# Substitutions in a nanobody against a SpoVG family protein

The target is a bacterial SpoVG family protein, and the binder is a 125-residue nanobody. Every structure and outcome here is computed rather than measured, reflecting a model's assessment of the interface.

Target sequence: MKDAIISEIQIVPIKPKDGLVGFVSFVLNGWFYLGSIGIYTRLDGNYRLTYPTKDSRNIFYPINREISDAIEKQVIIKFEEVTKPYDRHYKVDSR

Starting nanobody: DVQLVESGGGLVQPGGSLRLSCAASGRTFSRYSFGWFRQAPGKEREFVVAIKSDGSTADAVSLEGRFTISRDNAKNTVYLQINSLRPEDTAVYYCASHLSYSGRFTVFVAELAYWGQGTLVTVSS

Predicted structure:
């Protein structure tokens, strides 16, 4: 698996809305910053990435399934690290 | 192009409320998406809330719904209502926009083209 193709992964979780649970940005191969990528949860509990569109066409997206899956896997691992069960709703100052 | 000017910042007590305004000038206000960001001393600018031209909103989960964005297209103004203020909310608050009208929410600083000068909110302890 080509796991090291993205770096500097940044996650912004949001309050879930119509399946959207967050946004991600990352650097591809040290060459391009790619952002405005949505993170959606599906009814089966899995997450999917949604790449930016304009006029119903993607502005950018991975064209290789193996690379697409690798990017998604790396992003989801990071997303779950950032959004591990968070008790903020119950306590603001637990220390 | 759009020009953004924030106002409404000031000193407030914990538990209080404050409404910030972002006056936008330019010919295309109704087509733009807007967001509020904040920067506490020594920290990076962080996403707070965003609103698209169609009125849909997204807000950072860490803020527990205490921050509400709205827009008034007739007044070319975006608002940020901050409730239940805490000392941790002390920061310079910025209104920002991107070139992509009616597009997806943009929550990353690197993707936004237009910024206001900021307005300081201080929550005394």
């Amino acid at each position: 698996m080509k796991d090291a193709i993205i770096s500097e992964i940044q996650i912004v979780p949001i309050k879930p809305k119509d399946g959207l649970v967050g946004f991600v940005s990352f650097v591809l191969n040290g060459w391009f910053y790619l952002g405005s990528i949505g993170i959606y949860t599906r009814l089966d509990g899995n997450y999917r990435l949604t790449y930016p569109t304009k006029d119903s066409r993607n502005i950018f997206y991975p064209i290789n399934r193996e690379i697409s899956d690798a990017i998604e896997k790396q992003v989801i691992i990071k997303f779950e690290e950032v959004t591990k069960p968070y008790d903020r709703h119950y306590k603001v100052d637990s220390r | 192009d759009v020009q953004l000017v924030e106002s409404g910042g000031g000193l407030v007590q914990p538990g209080g409320s404050l409404r910030l305004s972002c006056a936008a000038s330019g010919r295309t206000f109704s087509r733009y998406s807007f967001g509020w960001f904040r920067q506490a001393p020594g920290k990076e600018r962080e996403f707070v809330v965003a609103i698209k031209s169609d009125g849909s909103t997204a807000d950072a989960v860490s803020l527990e719904g205490r921050f509400t964005i709205s827009r008034d297209n007739a007044k070319n103004t975006v608002y940020l209502q901050i409730n239940s203020l805490r000392p941790e909310d002390t920061a310079v608050y910025y209104c920002a926009s991107h070139l992509s009208y009616s597009g997806r929410f943009t929550v990353f600083v690197a993707e936004l083209a237009y910024w206001g000068q900021g307005t300081l909110v201080t929550v005394s302890s």

Residues are numbered sequentially along each chain, not by an antibody scheme.

In the starting design, the nanobody's Thr57, Asp59 and Val61 hydrogen-bond to the target's Lys17, Lys15 and Pro13, the latter two backbone to backbone. Its Ala58 rests on target Ile14, and framework Phe47 on Val12. CDR3 covers the target's strands around Val12, Phe23 and Tyr33 and reaches the loop at Ser36. Each variant is built from the running best and compared with it.

## CDR3 on the target's strands

The first variant is p.Phe105Leu/p.Thr106Ile/p.Phe108Tyr. Phe105 lies against target Phe23, Thr106 has no steady partner, and Phe108 covers target Gln10, Val12, Phe23, Val24 and Ser25. Predicted affinity falls. The complex cannot be placed reliably, and no single substitution can be blamed.

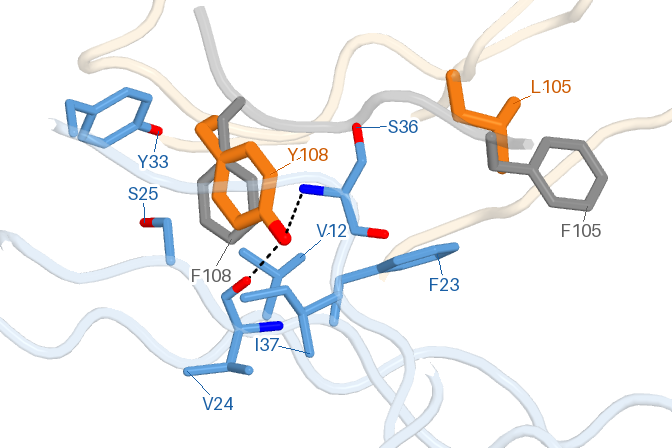
Substitutions p.Phe105Leu and p.Phe108Tyr near target Val12, Phe23 and Ser25, with old side chains gray, new ones orange and target residues blue. In every panel, a dashed line is a polar contact in that particular model; the text goes by what most predictions agree on, which may be fewer bonds.

Next, p.Tyr101Ile replaces a CDR3 ring that has no consistent target contact. It is predicted to be neutral, so the starting design stays. Ile101 grazes target Thr53, and the nanobody's Arg104 gains a hydrogen bond to target Thr50, apparently to little effect.

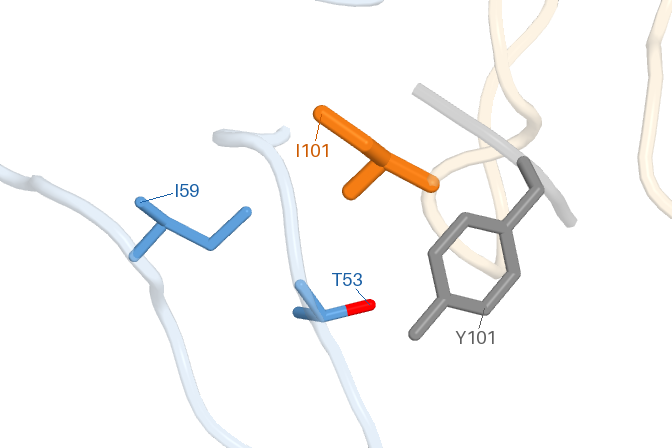
Substitution p.Tyr101Ile near target Thr53 and Ile59, with the old binder laid onto the new pose.

With p.Phe105Ile/p.Thr106Asn/p.Phe108Ala, the two rings that share target Phe23 change along with the unengaged Thr106. The variant is expected to be a much weaker binder. Its pose is uncertain; losing so much nonpolar surface is a plausible cause.

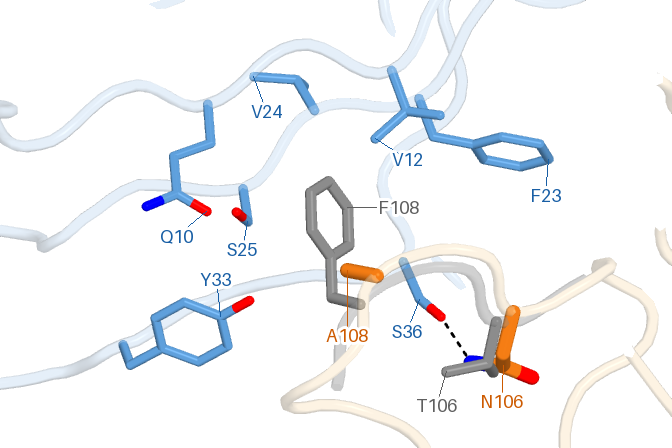
Substitutions p.Phe108Ala and p.Thr106Asn, with target Val12, Phe23, Ser25 and Ser36.

## CDR2 and CDR3 around target Phe23

In CDR2, p.Ala58Leu enlarges a side chain resting on target Ile14. Predicted affinity rises, and this becomes the running best. Leu58 reaches both Ile14 and Phe23, probably burying nonpolar surface that a methyl group cannot. The nanobody's Val61 also gains contact with target Lys15, His89 and Tyr90, while its Phe105 loosens from Phe23.

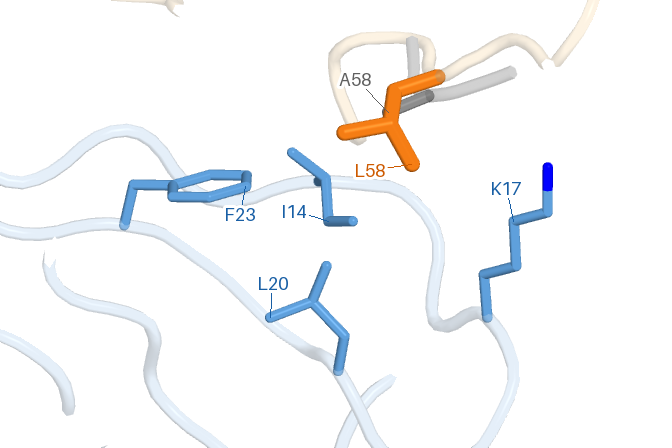
Substitution p.Ala58Leu among target Ile14, Lys17, Leu20 and Phe23.

Back in CDR3, p.Thr106Phe alters a residue that now just brushes target Ser36. The substitution is predicted to be beneficial and joins Leu58 in the running best. Phe106 makes the same faint contact, so the contacts do not explain the gain.

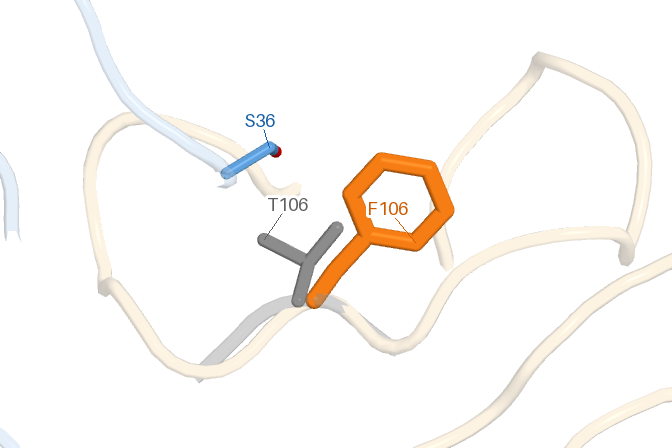
Substitution p.Thr106Phe beside target Ser36.

The variant p.Phe108Trp enlarges the ring lying across target Gln10, Val12 and Phe23 to Ser25. Predicted affinity falls sharply. Trp108 keeps all those neighbors and adds target Ile11, so touching more residues is no guarantee of a better fit. The larger indole may sit poorly on these strands.

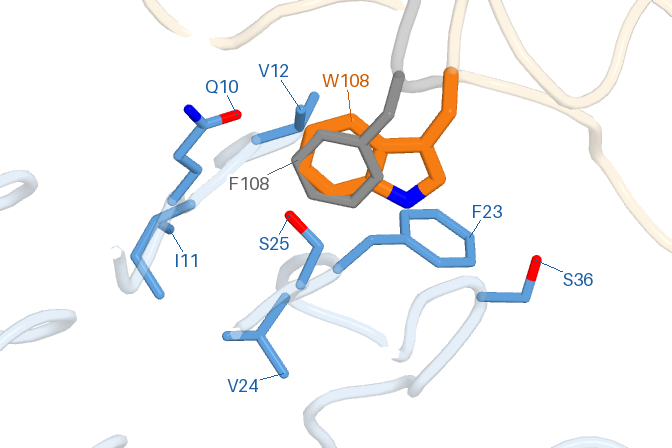
Substitution p.Phe108Trp over target Gln10, Ile11, Val12 and Phe23 to Ser25.

On its own, p.Phe108Tyr adds just a hydroxyl to that ring on the target's strands. It is predicted to be strongly deleterious. No dependable pose emerges, perhaps because the site offers neither room nor a partner for the hydroxyl. This substitution may also account for the first variant's decline.

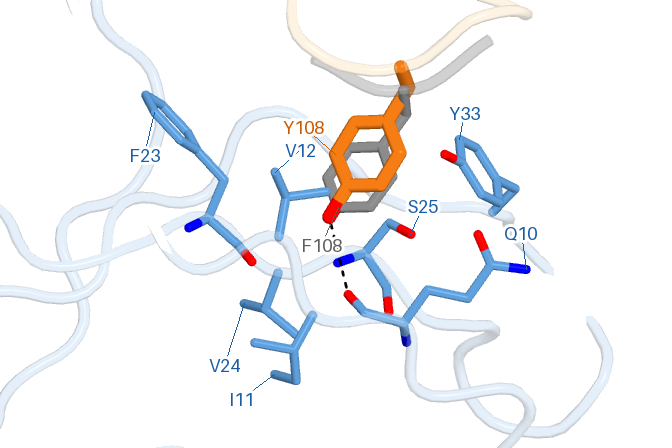
Substitution p.Phe108Tyr, with target Gln10, Val12, Phe23, Ser25 and Tyr33.

In CDR2, p.Ser56Gln lengthens a residue in glancing contact with target Lys17. Predicted affinity holds steady, and the running best is unchanged. Gln56 is just as loosely engaged, suggesting a position at the rim of the interface.

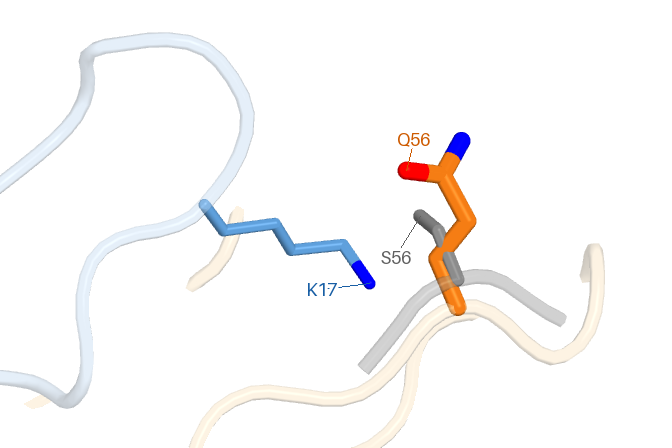
Substitution p.Ser56Gln beside target Lys17.

The CDR3 substitution p.Phe105Tyr adds a hydroxyl to a ring that now only skims target Phe23 and Ser36. It is predicted to be neutral and is not retained. Tyr105 settles against Phe23, but that contact seems to add little.

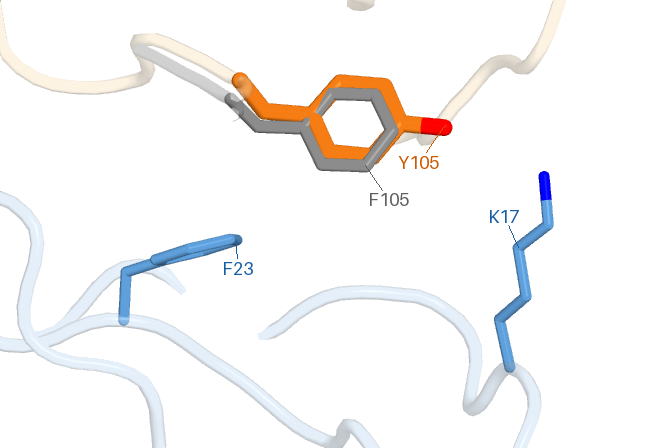
Substitution p.Phe105Tyr near target Lys17 and Phe23.

Val107, also in CDR3, nestles against target Val12 and Phe23, and p.Val107Tyr puts a phenol ring there. A far weaker binder is expected. The model finds no convincing arrangement, probably because tyrosine overfills a space suited to a compact aliphatic group.

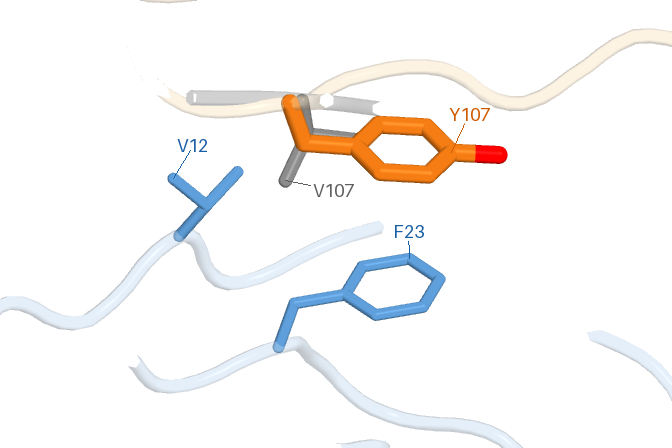
Substitution p.Val107Tyr, with target Val12 and Phe23.

## The target's loops and adjoining strands

The variant p.Ser56Asp/p.Tyr101Asp/p.Arg104Lys spans CDR2 and CDR3. Ser56 grazes target Lys17, Tyr101 has no steady partner, and Arg104 leans on target Pro52. Together the substitutions are predicted to be neutral, and none is kept. Asp56 forms a salt bridge with Lys17, Lys104 meets target Thr53 and hydrogen-bonds to its backbone, and Asp101 remains unengaged. Such polar pairings may only repay the cost of displacing water.

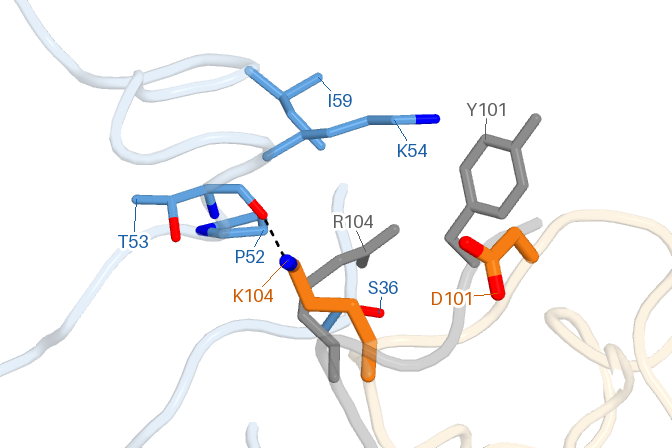
Substitutions p.Arg104Lys and p.Tyr101Asp near target Pro52, Thr53 and Lys54.

In the running best, Leu58 touches target Ile14, Lys17, Leu20 and Phe23. With p.Leu58Pro, predicted affinity falls steeply. The pose becomes unreliable. Proline has less reach and restricts the backbone, which may disturb the target hydrogen bonds made by the flanking Thr57 and Asp59.

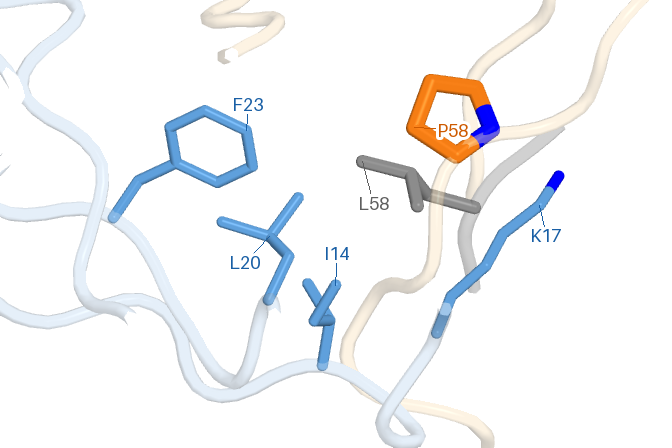
Substitution p.Leu58Pro laid onto the earlier design's pose, with target Ile14, Lys17, Leu20 and Phe23.

The substitution p.Glu111Ser shortens a CDR3 residue that lies against target Gly35 and Ser36 and hydrogen-bonds to Ser36, including its backbone. It is predicted to be deleterious. Ser111 keeps no steady contact, probably being too short to span the gap that glutamate bridges.

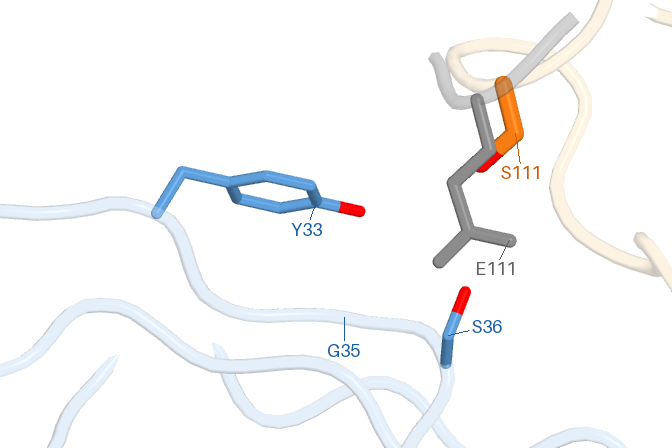
Substitution p.Glu111Ser facing target Tyr33, Gly35 and Ser36.

With p.Phe108Asn, a small amide replaces the ring covering target Gln10, Val12 and Phe23 to Ser25. Predicted affinity falls, though less than with Trp or Tyr alone. Asn108 hydrogen-bonds to target Ser25 and Tyr33, which apparently cannot make up for the lost nonpolar packing.

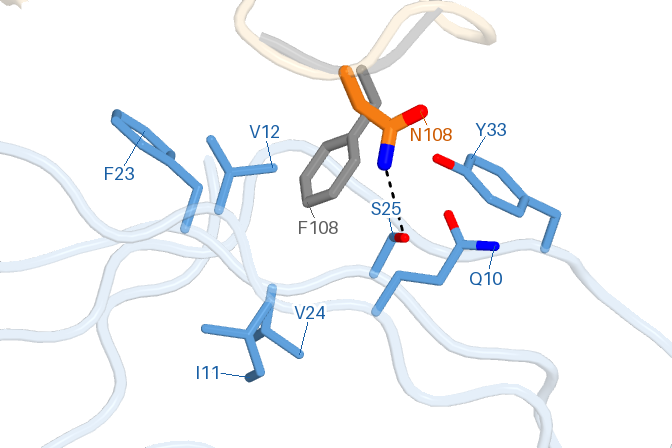
Substitution p.Phe108Asn near target Val12, Phe23, Ser25 and Tyr33.

The variant p.Phe105Ile removes the ring that lightly touches target Phe23 and Ser36. It is expected to bind about as well as the running best, which stands. Ile105 has no steady partner, and the nanobody's Asp59 stops resting against target Lys15. With Tyr also tolerated, position 105 appears to carry little of the interface.

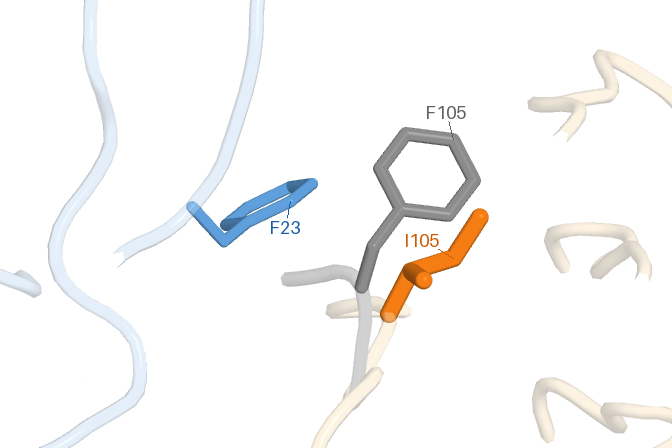
Substitution p.Phe105Ile near target Phe23.

## CDR2 and CDR3 across the binding face

Next comes p.Lys52Thr/p.Leu58Val/p.Arg104Gln. In CDR2, Lys52 has no steady contact and Leu58 meets target Ile14, Lys17, Leu20 and Phe23; in CDR3, Arg104 leans on target Pro52. Predicted affinity rises, and all three substitutions enter the running best. Val58 retains Ile14 and Phe23, Gln104 brushes target Thr53, and Thr52 stays unengaged, while Asp59 loses its packing against target Lys15. These contacts offer no clear explanation. Shedding two positive charges near lysine-bearing target loops might help, but no substitution is tested alone.

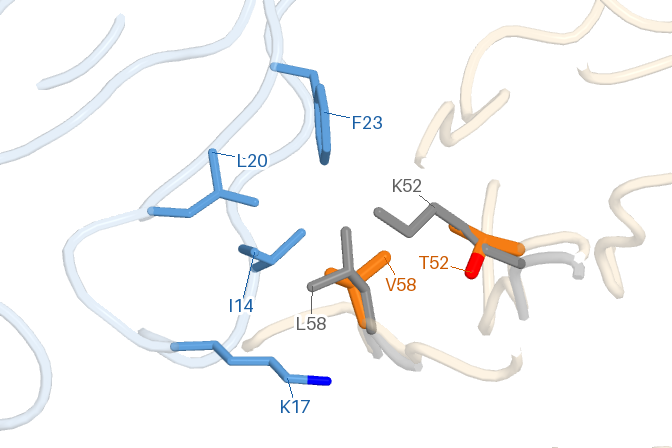
Substitutions p.Leu58Val and p.Lys52Thr, with target Ile14, Lys17, Leu20 and Phe23.

The variant p.Ser56Gly/p.Val58Asn/p.Phe108Val changes Ser56 beside target Lys17, Val58 on target Ile14 and Phe23, and Phe108 on the strands. It is expected to be a much weaker binder. No trustworthy pose results. Reducing nonpolar contact at both 58 and 108 is a likely cause, though their shares cannot be separated.

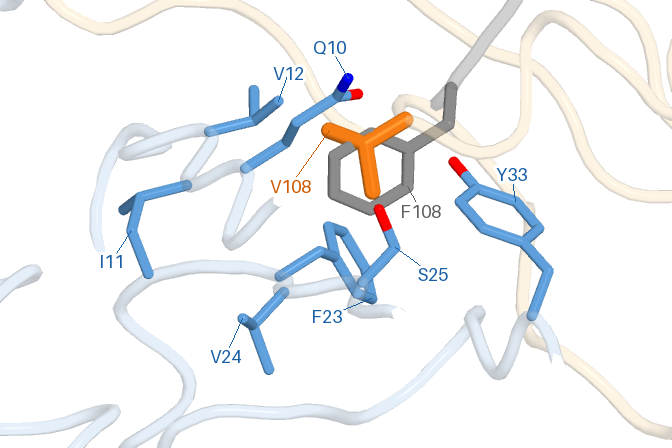
Substitution p.Phe108Val over target Gln10, Val12, Phe23 and Ser25.

In p.Ser56Ala/p.Tyr101Thr/p.Phe108Trp, the residues replaced are Ser56 near target Lys17, Tyr101, which now rests on target Lys54, and Phe108 across the strands. The combination is predicted to be strongly deleterious. Ala56 and Thr101 only graze those lysines, while Trp108 gains target Ile11 and loses Phe23. Tryptophan is the main suspect, given its earlier result alone.

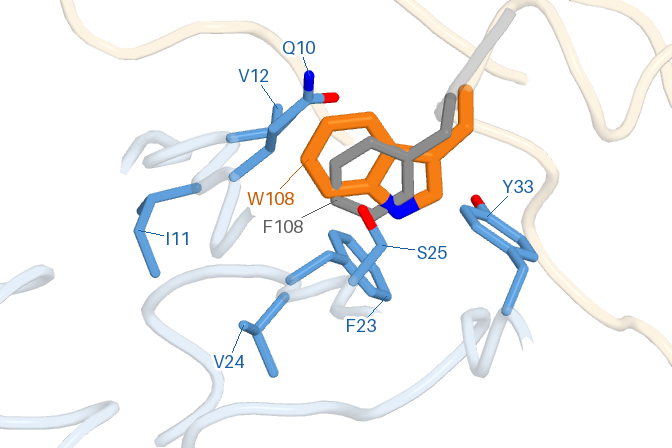
Substitution p.Phe108Trp, with target Ile11, Val12, Phe23 and Ser25.

The CDR3 substitution p.Ala110Gln extends a residue lying against target Tyr33. Predicted affinity is essentially unchanged, so Ala110 stays. Gln110 keeps that contact and adds a hydrogen bond to Tyr33, whose value may be offset by immobilizing a flexible side chain.

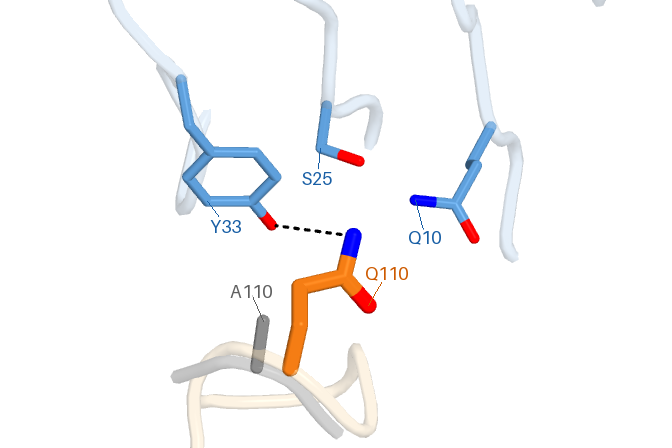
Substitution p.Ala110Gln near target Gln10, Ser25 and Tyr33.

## What this target wants from a binder

The best design overall carries p.Lys52Thr/p.Leu58Val/p.Arg104Gln/p.Thr106Phe. Its predicted affinity is far above that of the starting design, although the modelled interface is only moderately confident.

Final nanobody: DVQLVESGGGLVQPGGSLRLSCAASGRTFSRYSFGWFRQAPGKEREFVVAITSDGSTVDAVSLEGRFTISRDNAKNTVYLQINSLRPEDTAVYYCASHLSYSGQFFVFVAELAYWGQGTLVTVSS

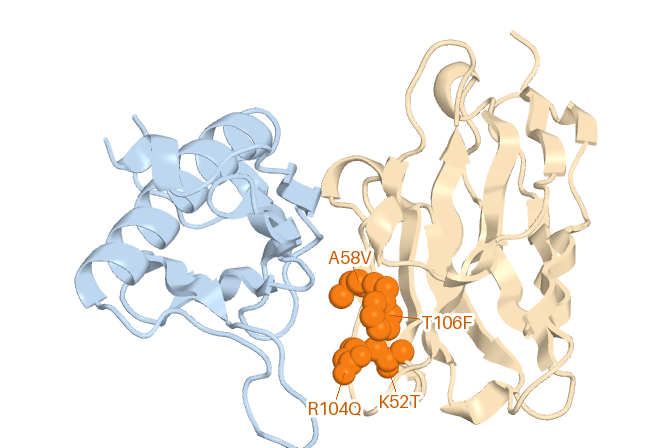
The whole final complex, with the target pale blue, the nanobody pale orange and side chains that differ from the start as orange spheres.

The predictions favor well-fitted nonpolar cover for the target's Val12, Ile14 and Phe23. On the nanobody, that means Phe at 108, compact Val at 107, and a branched aliphatic residue, Leu or Val, at 58. At 111 they favor glutamate over serine, reaching target Tyr33 and the Ser36 backbone in the final model. The backbone hydrogen bonds from Thr57, Asp59 and Val61 to the target persist from start to finish, though those residues are never varied.

Phe106 is also favored, for reasons the contacts leave open, while Thr52 and Gln104 are supported only together with Val58. Positions 56, 101, 105 and 110 look permissive, and the new polar bonds seen at 56 and 110 bring no predicted gain. The models argue against proline at 58, a bulky ring at 107, and every replacement tried for Phe108, whether larger, smaller or more polar.